Target, an oxidoreductase-like domain-containing protein from Neisseriaceae: MDTTLKTKAEALLGEPLLNDPVRPESWECCGSDCGDACIQTIYRDEKARYDAQQKKLQSLNLSEGG

Starting binder, a 124-residue nanobody: QVQLQESGGGLVQPGSSLRLSCAASGFTSDDYLEYWVRQAPGKGPEWVSSIRADSGRINYATSVKGRFSISRDNPSKTLYLQMNSLRPEDSAVYYCARYDRVEDDGNTTYKRYRGQGTQVTVSS

Folding the sequences together gives this model.
Amino acid sequence: MDTTLKTKAEALLGEPLLNDPVRPESWECCGSDCGDACIQTIYRDEKARYDAQQKKLQSLNLSEGG
Amino acid sequence: QVQLQESGGGLVQPGSSLRLSCAASGFTSDDYLEYWVRQAPGKGPEWVSSIRADSGRINYATSVKGRFSISRDNPSKTLYLQMNSLRPEDSAVYYCARYDRVEDDGNTTYKRYRGQGTQVTVSS
């Protein structure tokens, strides 16, 4: 996404664009959702935010930069 | 450039204590998770403990709970792992790691970083 389209999208969303988060390895925490200090919990929260933003972007029908 | 540098490993007897350090440099994020992972020869990696920067929340693996203590010093940007009552099964290379919320290509994302590790050997 070019800078002009990104700026427009962020203005319409009212928030910065998110990247699709990379899933952590299973051994990088307890292997399940075990609280706030677990990389799996952070990933799941960020993935949910990313997915929600993607749905909102699709509903905005942004111009593709030309 | 960002760097994580572990130190404090060594050869000790069972029941001894060691304090591992991990010096972080070049990081600019205020929203990150710091954690320790260990890997013994011929075994898969094993998560040990985490501390979250914004909340201060801490988790431990059941195998180390009550014996190990994670902490950090914000001014020196140094993560610590105090290891007490060490056992032969604690022998491993210990890696410090970070999971930082950053901007990448102008977008918000999380990135993972890991140091080179420090060897801990617990043997009679």

The site was mostly loop, with helical Ile39, Ile42 and Glu46 alongside. The binder's CDR1 lay against target Glu28, Ala37, Ile39 and Ile42, and CDR2 met the stretch from Cys34 to Ala37. Its framework covered target Trp27 to Cys30, while CDR3 reached from the helical residues across to Lys6 and the Leu17 to Asn19 segment.

Nothing was assayed: every structure and every effect on binding was a model's prediction. Each mutant was made from, and compared with, the working design, meaning the best so far. Residues are numbered sequentially along each chain, not by an antibody scheme.

## Mutant 1

With Tyr35 to Val and Arg101 to Ser, the binder was predicted to perform far worse than the working design. In CDR1, Tyr35 had hydrogen-bonded to target Glu28 and rested against Ile39, whereas Arg101 in CDR3 had no steady partner. The mutant could not be placed reliably. Loss of the tyrosine seemed the likelier cause, but the two substitutions were not separated.

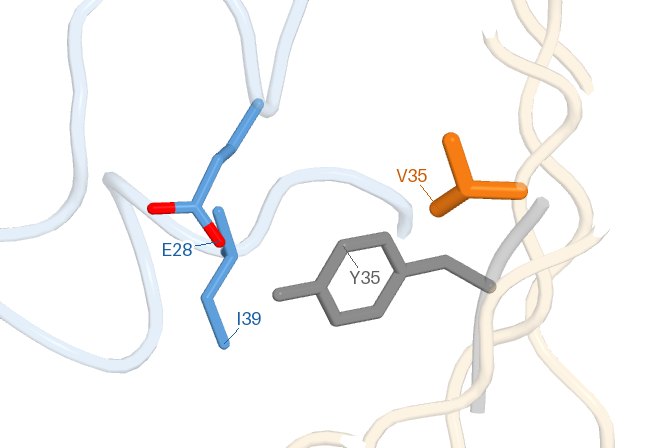
Tyr35 to Val near target Glu28 and Ile39, with the old side chain gray, the new one orange and target residues blue. Throughout, dashed lines are the polar contacts of just the one model drawn; only those that persist from model to model count as bonds in the text.

## Mutant 2

As for Arg57 to Val, predicted binding was essentially unaffected, and the working design stayed. This CDR2 arginine had formed a salt bridge with target Asp36; valine simply lay against Asp36 and Ala37. The charge pair appeared dispensable, or replaceable by nonpolar contact.

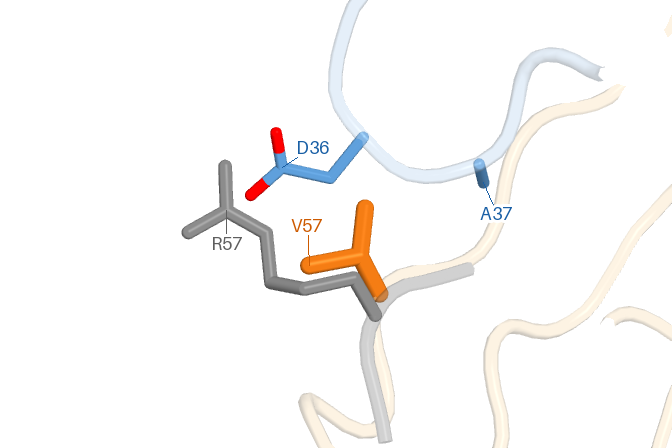
Arg57 to Val beside target Asp36 and Ala37.

## Mutant 3

Tyr35 to His on the binder: computed binding went down relative to the working design. No dependable complex emerged. Histidine is aromatic and can hydrogen-bond, but it may have been too short to reach both target Glu28 and Ile39 as tyrosine had.

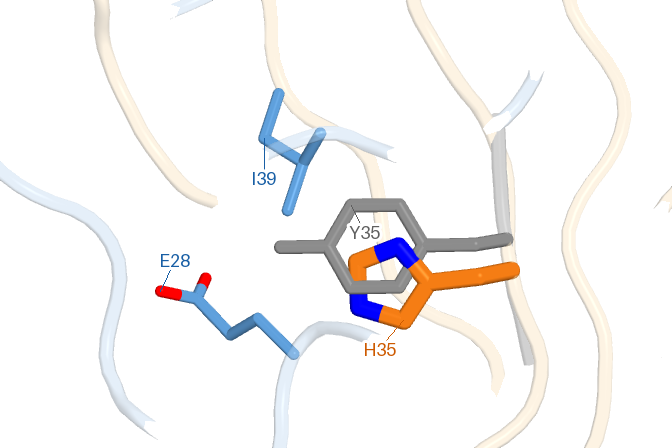
Tyr35 to His with target Glu28 and Ile39.

## Mutant 4

When Leu33 to Ile and Tyr35 to His were introduced together, the predicted verdict was severe impairment. Both original CDR1 residues had touched target Ile39, and Leu33 also met Ala37 and Ile42. The new arrangement was too uncertain to read, but the drop exceeded that for His35 alone, suggesting an added cost from isoleucine.

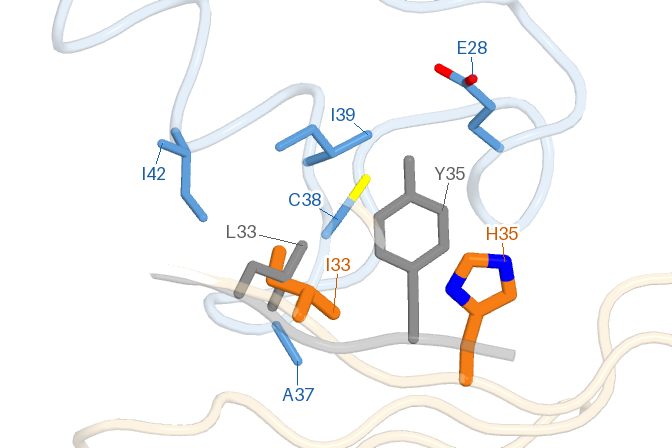
Leu33 to Ile and Tyr35 to His among target Glu28, Ala37, Ile39 and Ile42.

## Mutant 5

Asp104 to Asn with Arg112 to Tyr, both in CDR3, registered as a large regression in modelled binding. Asp104 had only grazed target Asn19, while Arg112 had paired with Glu28 and touched Ile39. Removing that positive charge was a plausible cause, though with two substitutions and no trustworthy pose it remained an inference.

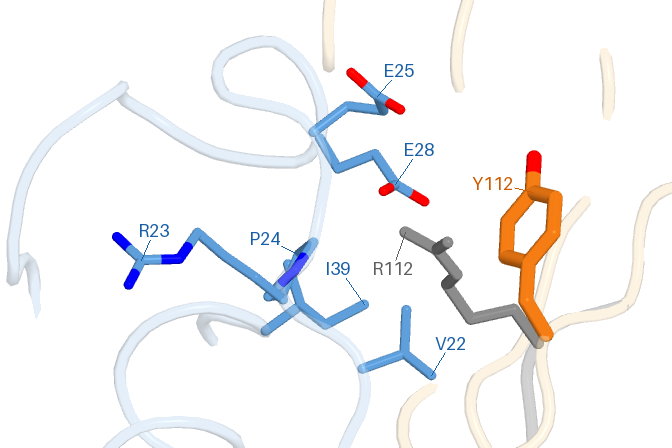
Arg112 to Tyr, laid onto the earlier design's pose, near target Val22, Pro24, Glu28 and Ile39.

## Mutant 6

Against the target, the form carrying Ile58 to Val and Asn107 to Asp was expected to do worse than the working design. Ile58 in CDR2 had scarcely met target Ala37. Asn107 in CDR3 had hydrogen-bonded to target Lys6 and Asn19 and lain against Leu17. Aspartate lacks the amide's hydrogen-bond donor, which may have mattered, but the mutant's placement was unresolved and neither substitution was tried alone.

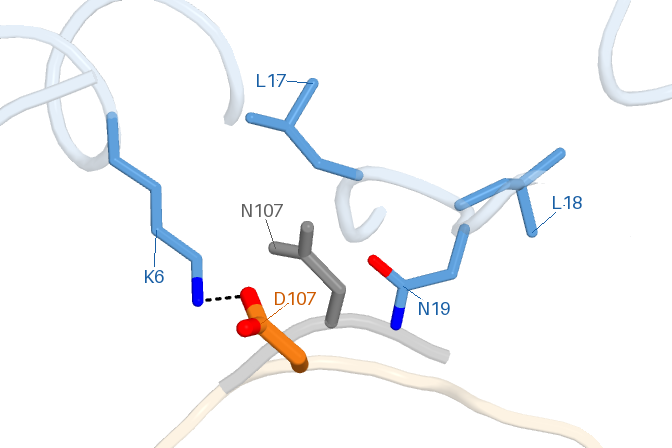
Asn107 to Asp beside target Lys6, Leu17, Leu18 and Asn19.

## Mutant 7

With Leu33 to Ile alone, predicted binding suffered. The model settled on no clear complex. Isoleucine is about as hydrophobic as leucine but branches nearer the backbone, so the patch formed by target Ala37, Ile39 and Ile42 seemed sensitive to shape. The starting binder remained the working design.

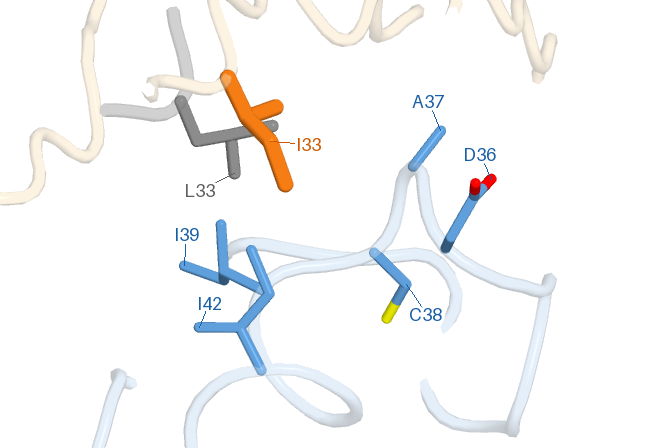
Leu33 to Ile facing target Ala37, Ile39 and Ile42.

## Mutant 8

Tyr110 to Arg on the binder: predicted binding rose sharply, and the substitution was carried forward. This CDR3 tyrosine had lain against target Ile42 and Glu46. Arginine kept both contacts and added a salt bridge to Glu46, packing with Pro21 and a backbone-to-backbone hydrogen bond with Val22.

Elsewhere, binder Tyr99 gained a hydrogen bond to the target's Val22 backbone and contact with Tyr43, and binder Asn107 reached target Leu18. Binder Trp47 lost its backbone bond to target Trp27, and binder Arg52 its contact with target Ala37. The gain may have come from this wider reseating of CDR3 rather than from the new charge itself.

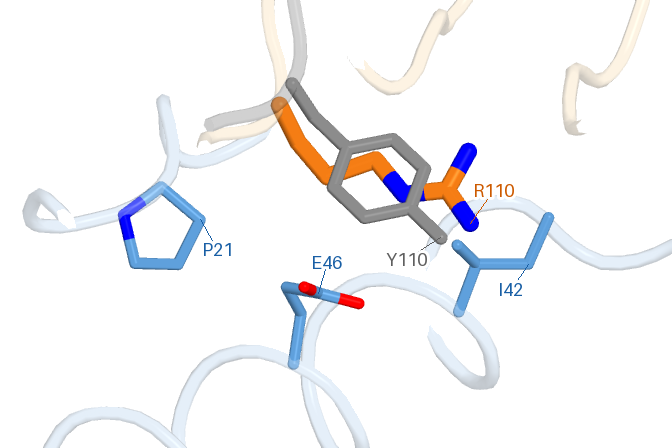
Tyr110 to Arg with target Pro21, Ile42 and Glu46.

## Mutant 9

When Arg112 to Lys was introduced, the computed verdict was improvement, and lysine was kept. In the working design, this CDR3 arginine had touched target Val22, Pro24 and Glu28, forming a salt bridge with the last. Lysine preserved the bridge and the Val22 contact but no longer met Pro24. A positive charge still suited the acidic partner, though the contacts did not explain the gain.

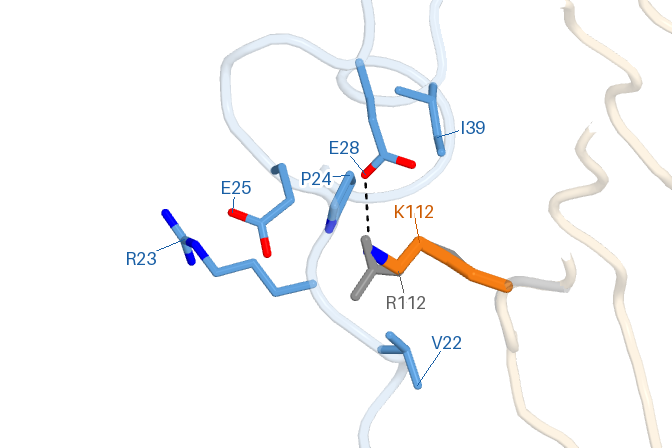
Arg112 to Lys near target Val22, Pro24 and Glu28.

## Mutant 10

Arg110 to Phe registered as no appreciable change in predicted binding, so arginine stayed. Phenylalanine gave up the salt bridge to target Glu46 and the Pro21 contact, yet still lay against Ile42 and Glu46 and held the backbone bond to Val22. The charge therefore seemed unnecessary. Why phenylalanine served where the similar tyrosine had done poorly was unclear.

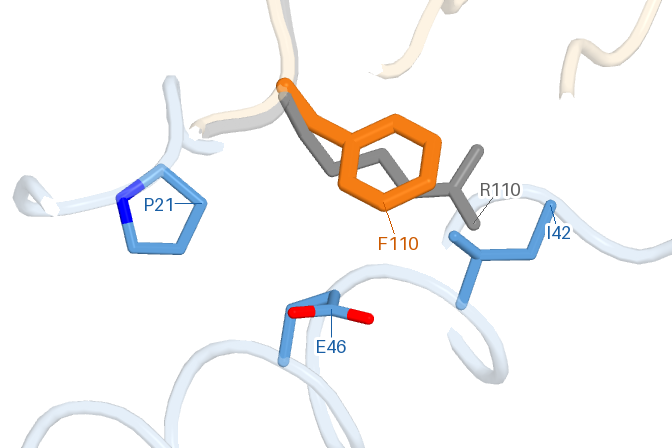
Arg110 to Phe with target Pro21, Ile42 and Glu46.

## Mutant 11

The form with Asn59 to Ile and Thr108 to Ser was predicted to outperform the working design, and both substitutions were retained. In CDR2, Asn59 had hydrogen-bonded to the backbone of target Cys34 and touched Cys34 and Ala37; isoleucine instead nestled against Ala37 and Cys38. In CDR3, Ser108 kept threonine's backbone bonds to target Leu17 and Asn19 but lost contact with Leu18.

Binder Arg52 also regained target Ala37, while binder Arg57 stopped packing against target Asp36. A better nonpolar fit around Ala37 was one possible explanation, but neither substitution could be credited alone.

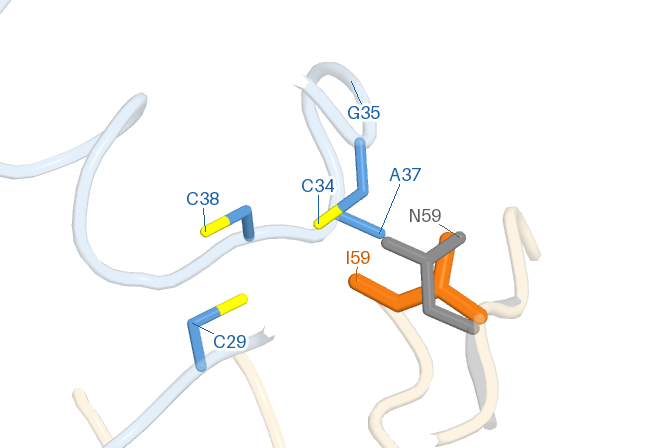
Asn59 to Ile among target Cys29, Cys34, Ala37 and Cys38.

## Mutant 12

In the case of Arg110 to Leu, modelled binding was about the same, and arginine again stayed. Leucine lost the salt bridge and the contacts with target Pro21 and Ile42, but still touched Glu46 and bonded to the Val22 backbone. Binder Lys111 now touched target Val22 too. Arginine, phenylalanine and leucine all made the backbone bond that tyrosine had lacked, suggesting that it mattered more than any one side-chain contact.

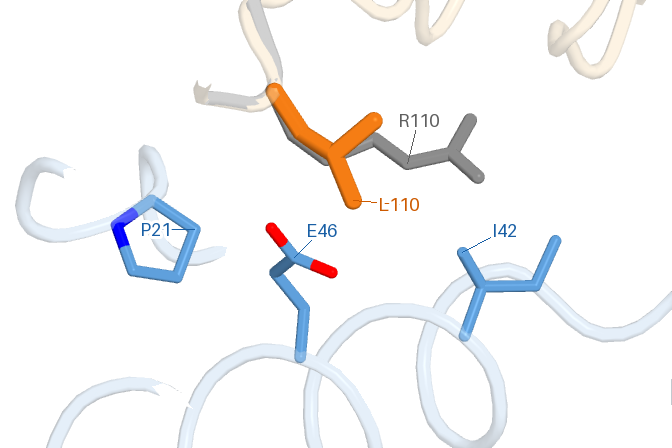
Arg110 to Leu with target Pro21, Ile42 and Glu46.

## Mutant 13

Tyr99 to Arg on the binder: expected binding fell below that of the working design. This CDR3 tyrosine had linked the target's Val22 backbone, through a hydrogen bond, to the helical face of Ile39, Ile42 and Tyr43. Arginine kept only Ile39 and formed a salt bridge with Glu28. Binder Tyr35 also lost its packing against target Glu28 and Ile39, and binder Asp104 its backbone bond to target Asn19. The new charge pair apparently could not repay the lost packing and hydrogen bonds.

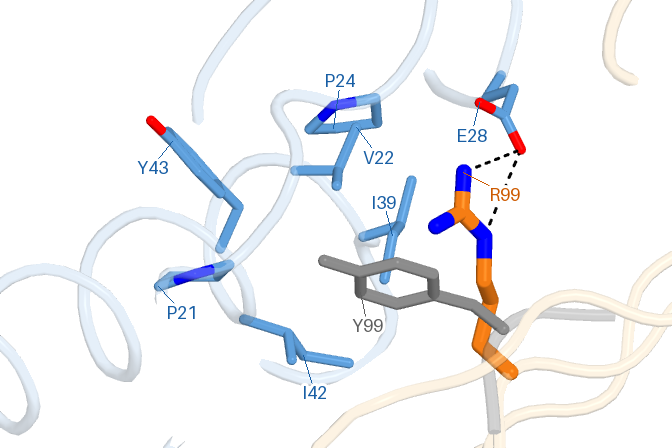
Tyr99 to Arg among target Val22, Glu28, Ile39, Ile42 and Tyr43.

## Mutant 14

When Ser108 to Gln was introduced, the predicted verdict was no real change, and serine stayed. Glutamine added contact with target Pro16 and left the backbone bonds to Leu17 and Asn19 intact. This position seemed to act mainly through its main chain.

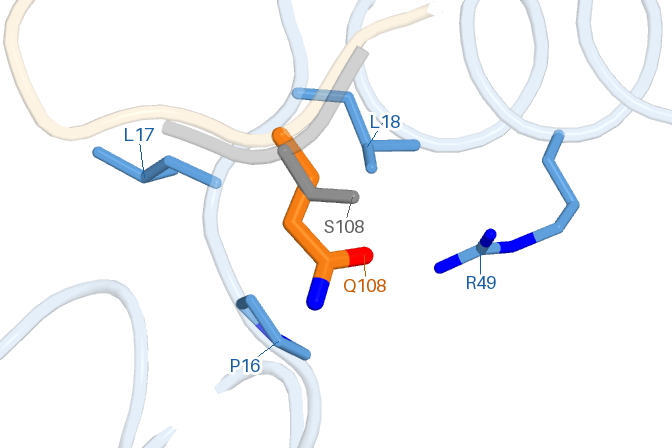
Ser108 to Gln near target Pro16, Leu17 and Leu18.

## Mutant 15

Tyr35 to His, now in the updated working design, registered as a large regression in computed binding. Tyrosine had hydrogen-bonded to target Glu28 and pressed against Glu28 and Ile39; histidine only brushed Glu28. Binder Tyr99 gained a hydrogen bond to target Glu28 while losing Val22, Ile42 and Tyr43, and binder Arg57 recovered its packing with target Asp36. The shorter ring seemed to cost both its own contacts and those of the neighbouring tyrosine.

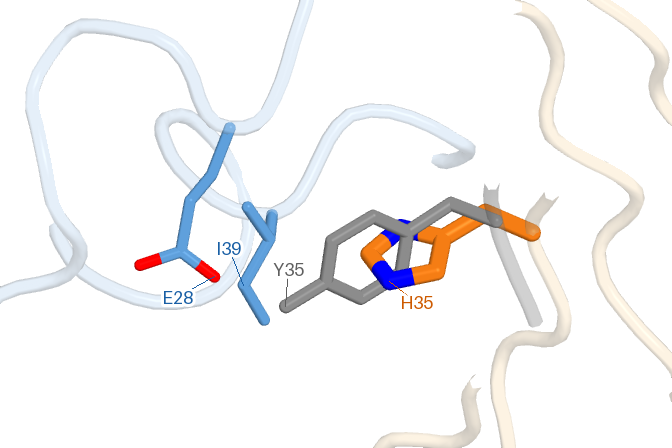
Tyr35 to His beside target Glu28 and Ile39.

## Mutant 16

Against the target, the Ser50 to Asn form was predicted to perform worse than the working design. This CDR2 serine had by now only marginal contact with target Ala37. Asparagine hydrogen-bonded to that residue's backbone, and binder Ile59 gained contact with target Cys34. These additions did not explain the decline, though fitting a larger polar group here may have carried a cost.

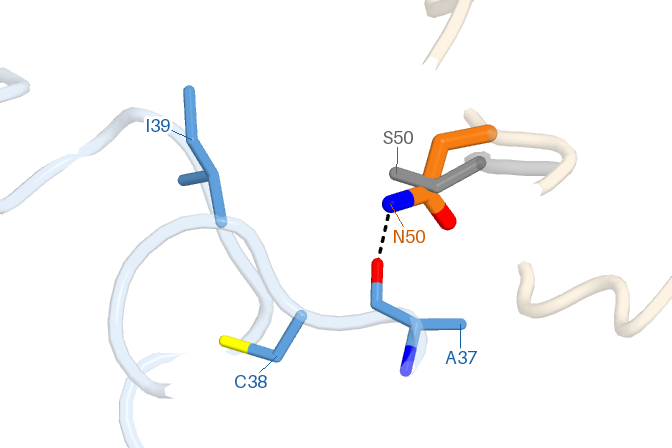
Ser50 to Asn near target Ala37, Cys38 and Ile39.

## The resulting design

The overall best was mutant 11: QVQLQESGGGLVQPGSSLRLSCAASGFTSDDYLEYWVRQAPGKGPEWVSSIRADSGRIIYATSVKGRFSISRDNPSKTLYLQMNSLRPEDSAVYYCARYDRVEDDGNSTRKKYRGQGTQVTVSS

It carried Asn59 to Ile, Thr108 to Ser, Tyr110 to Arg and Arg112 to Lys. It was predicted to bind far better than the starting design, with a confidently modelled interface.

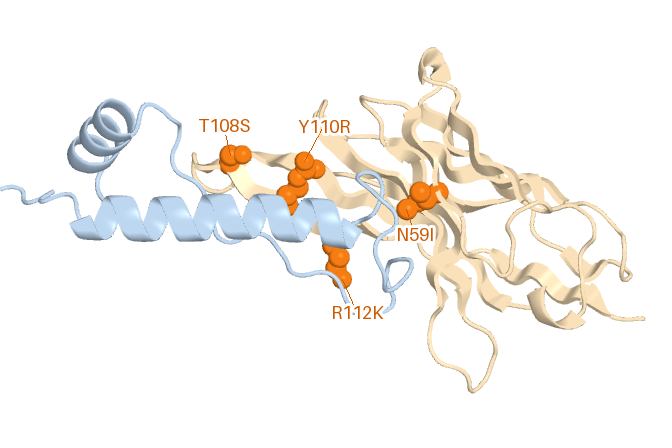
The whole final complex, with the target pale blue, the binder pale orange and side chains that differ from the start as orange spheres.

## What the predictions favored

The predictions favored binder Leu33, Tyr35 and Tyr99 over the hydrophobic surface around target Ile39 and Ile42, with the tyrosines hydrogen-bonding to Glu28 and the Val22 backbone, respectively. Binder position 112 did best with lysine facing target Glu28. Isoleucine at 59 was favored together with serine at 108. The framework contacts with target Trp27 to Cys30 went untested.

Along CDR3, backbone pairing with target Leu17, Asn19 and Val22 appeared to count for more than side-chain identity. Binder position 110 accepted arginine, phenylalanine or leucine, and 108 accepted serine or glutamine. The salt bridges from binder positions 57 and 110 seemed optional.

The predictions argued against isoleucine at binder position 33, histidine at 35, asparagine at 50, arginine at 99 and tyrosine at 110. Valine at 35, aspartate at 107 and tyrosine at 112 were also suspect, though each was tried only alongside a second substitution.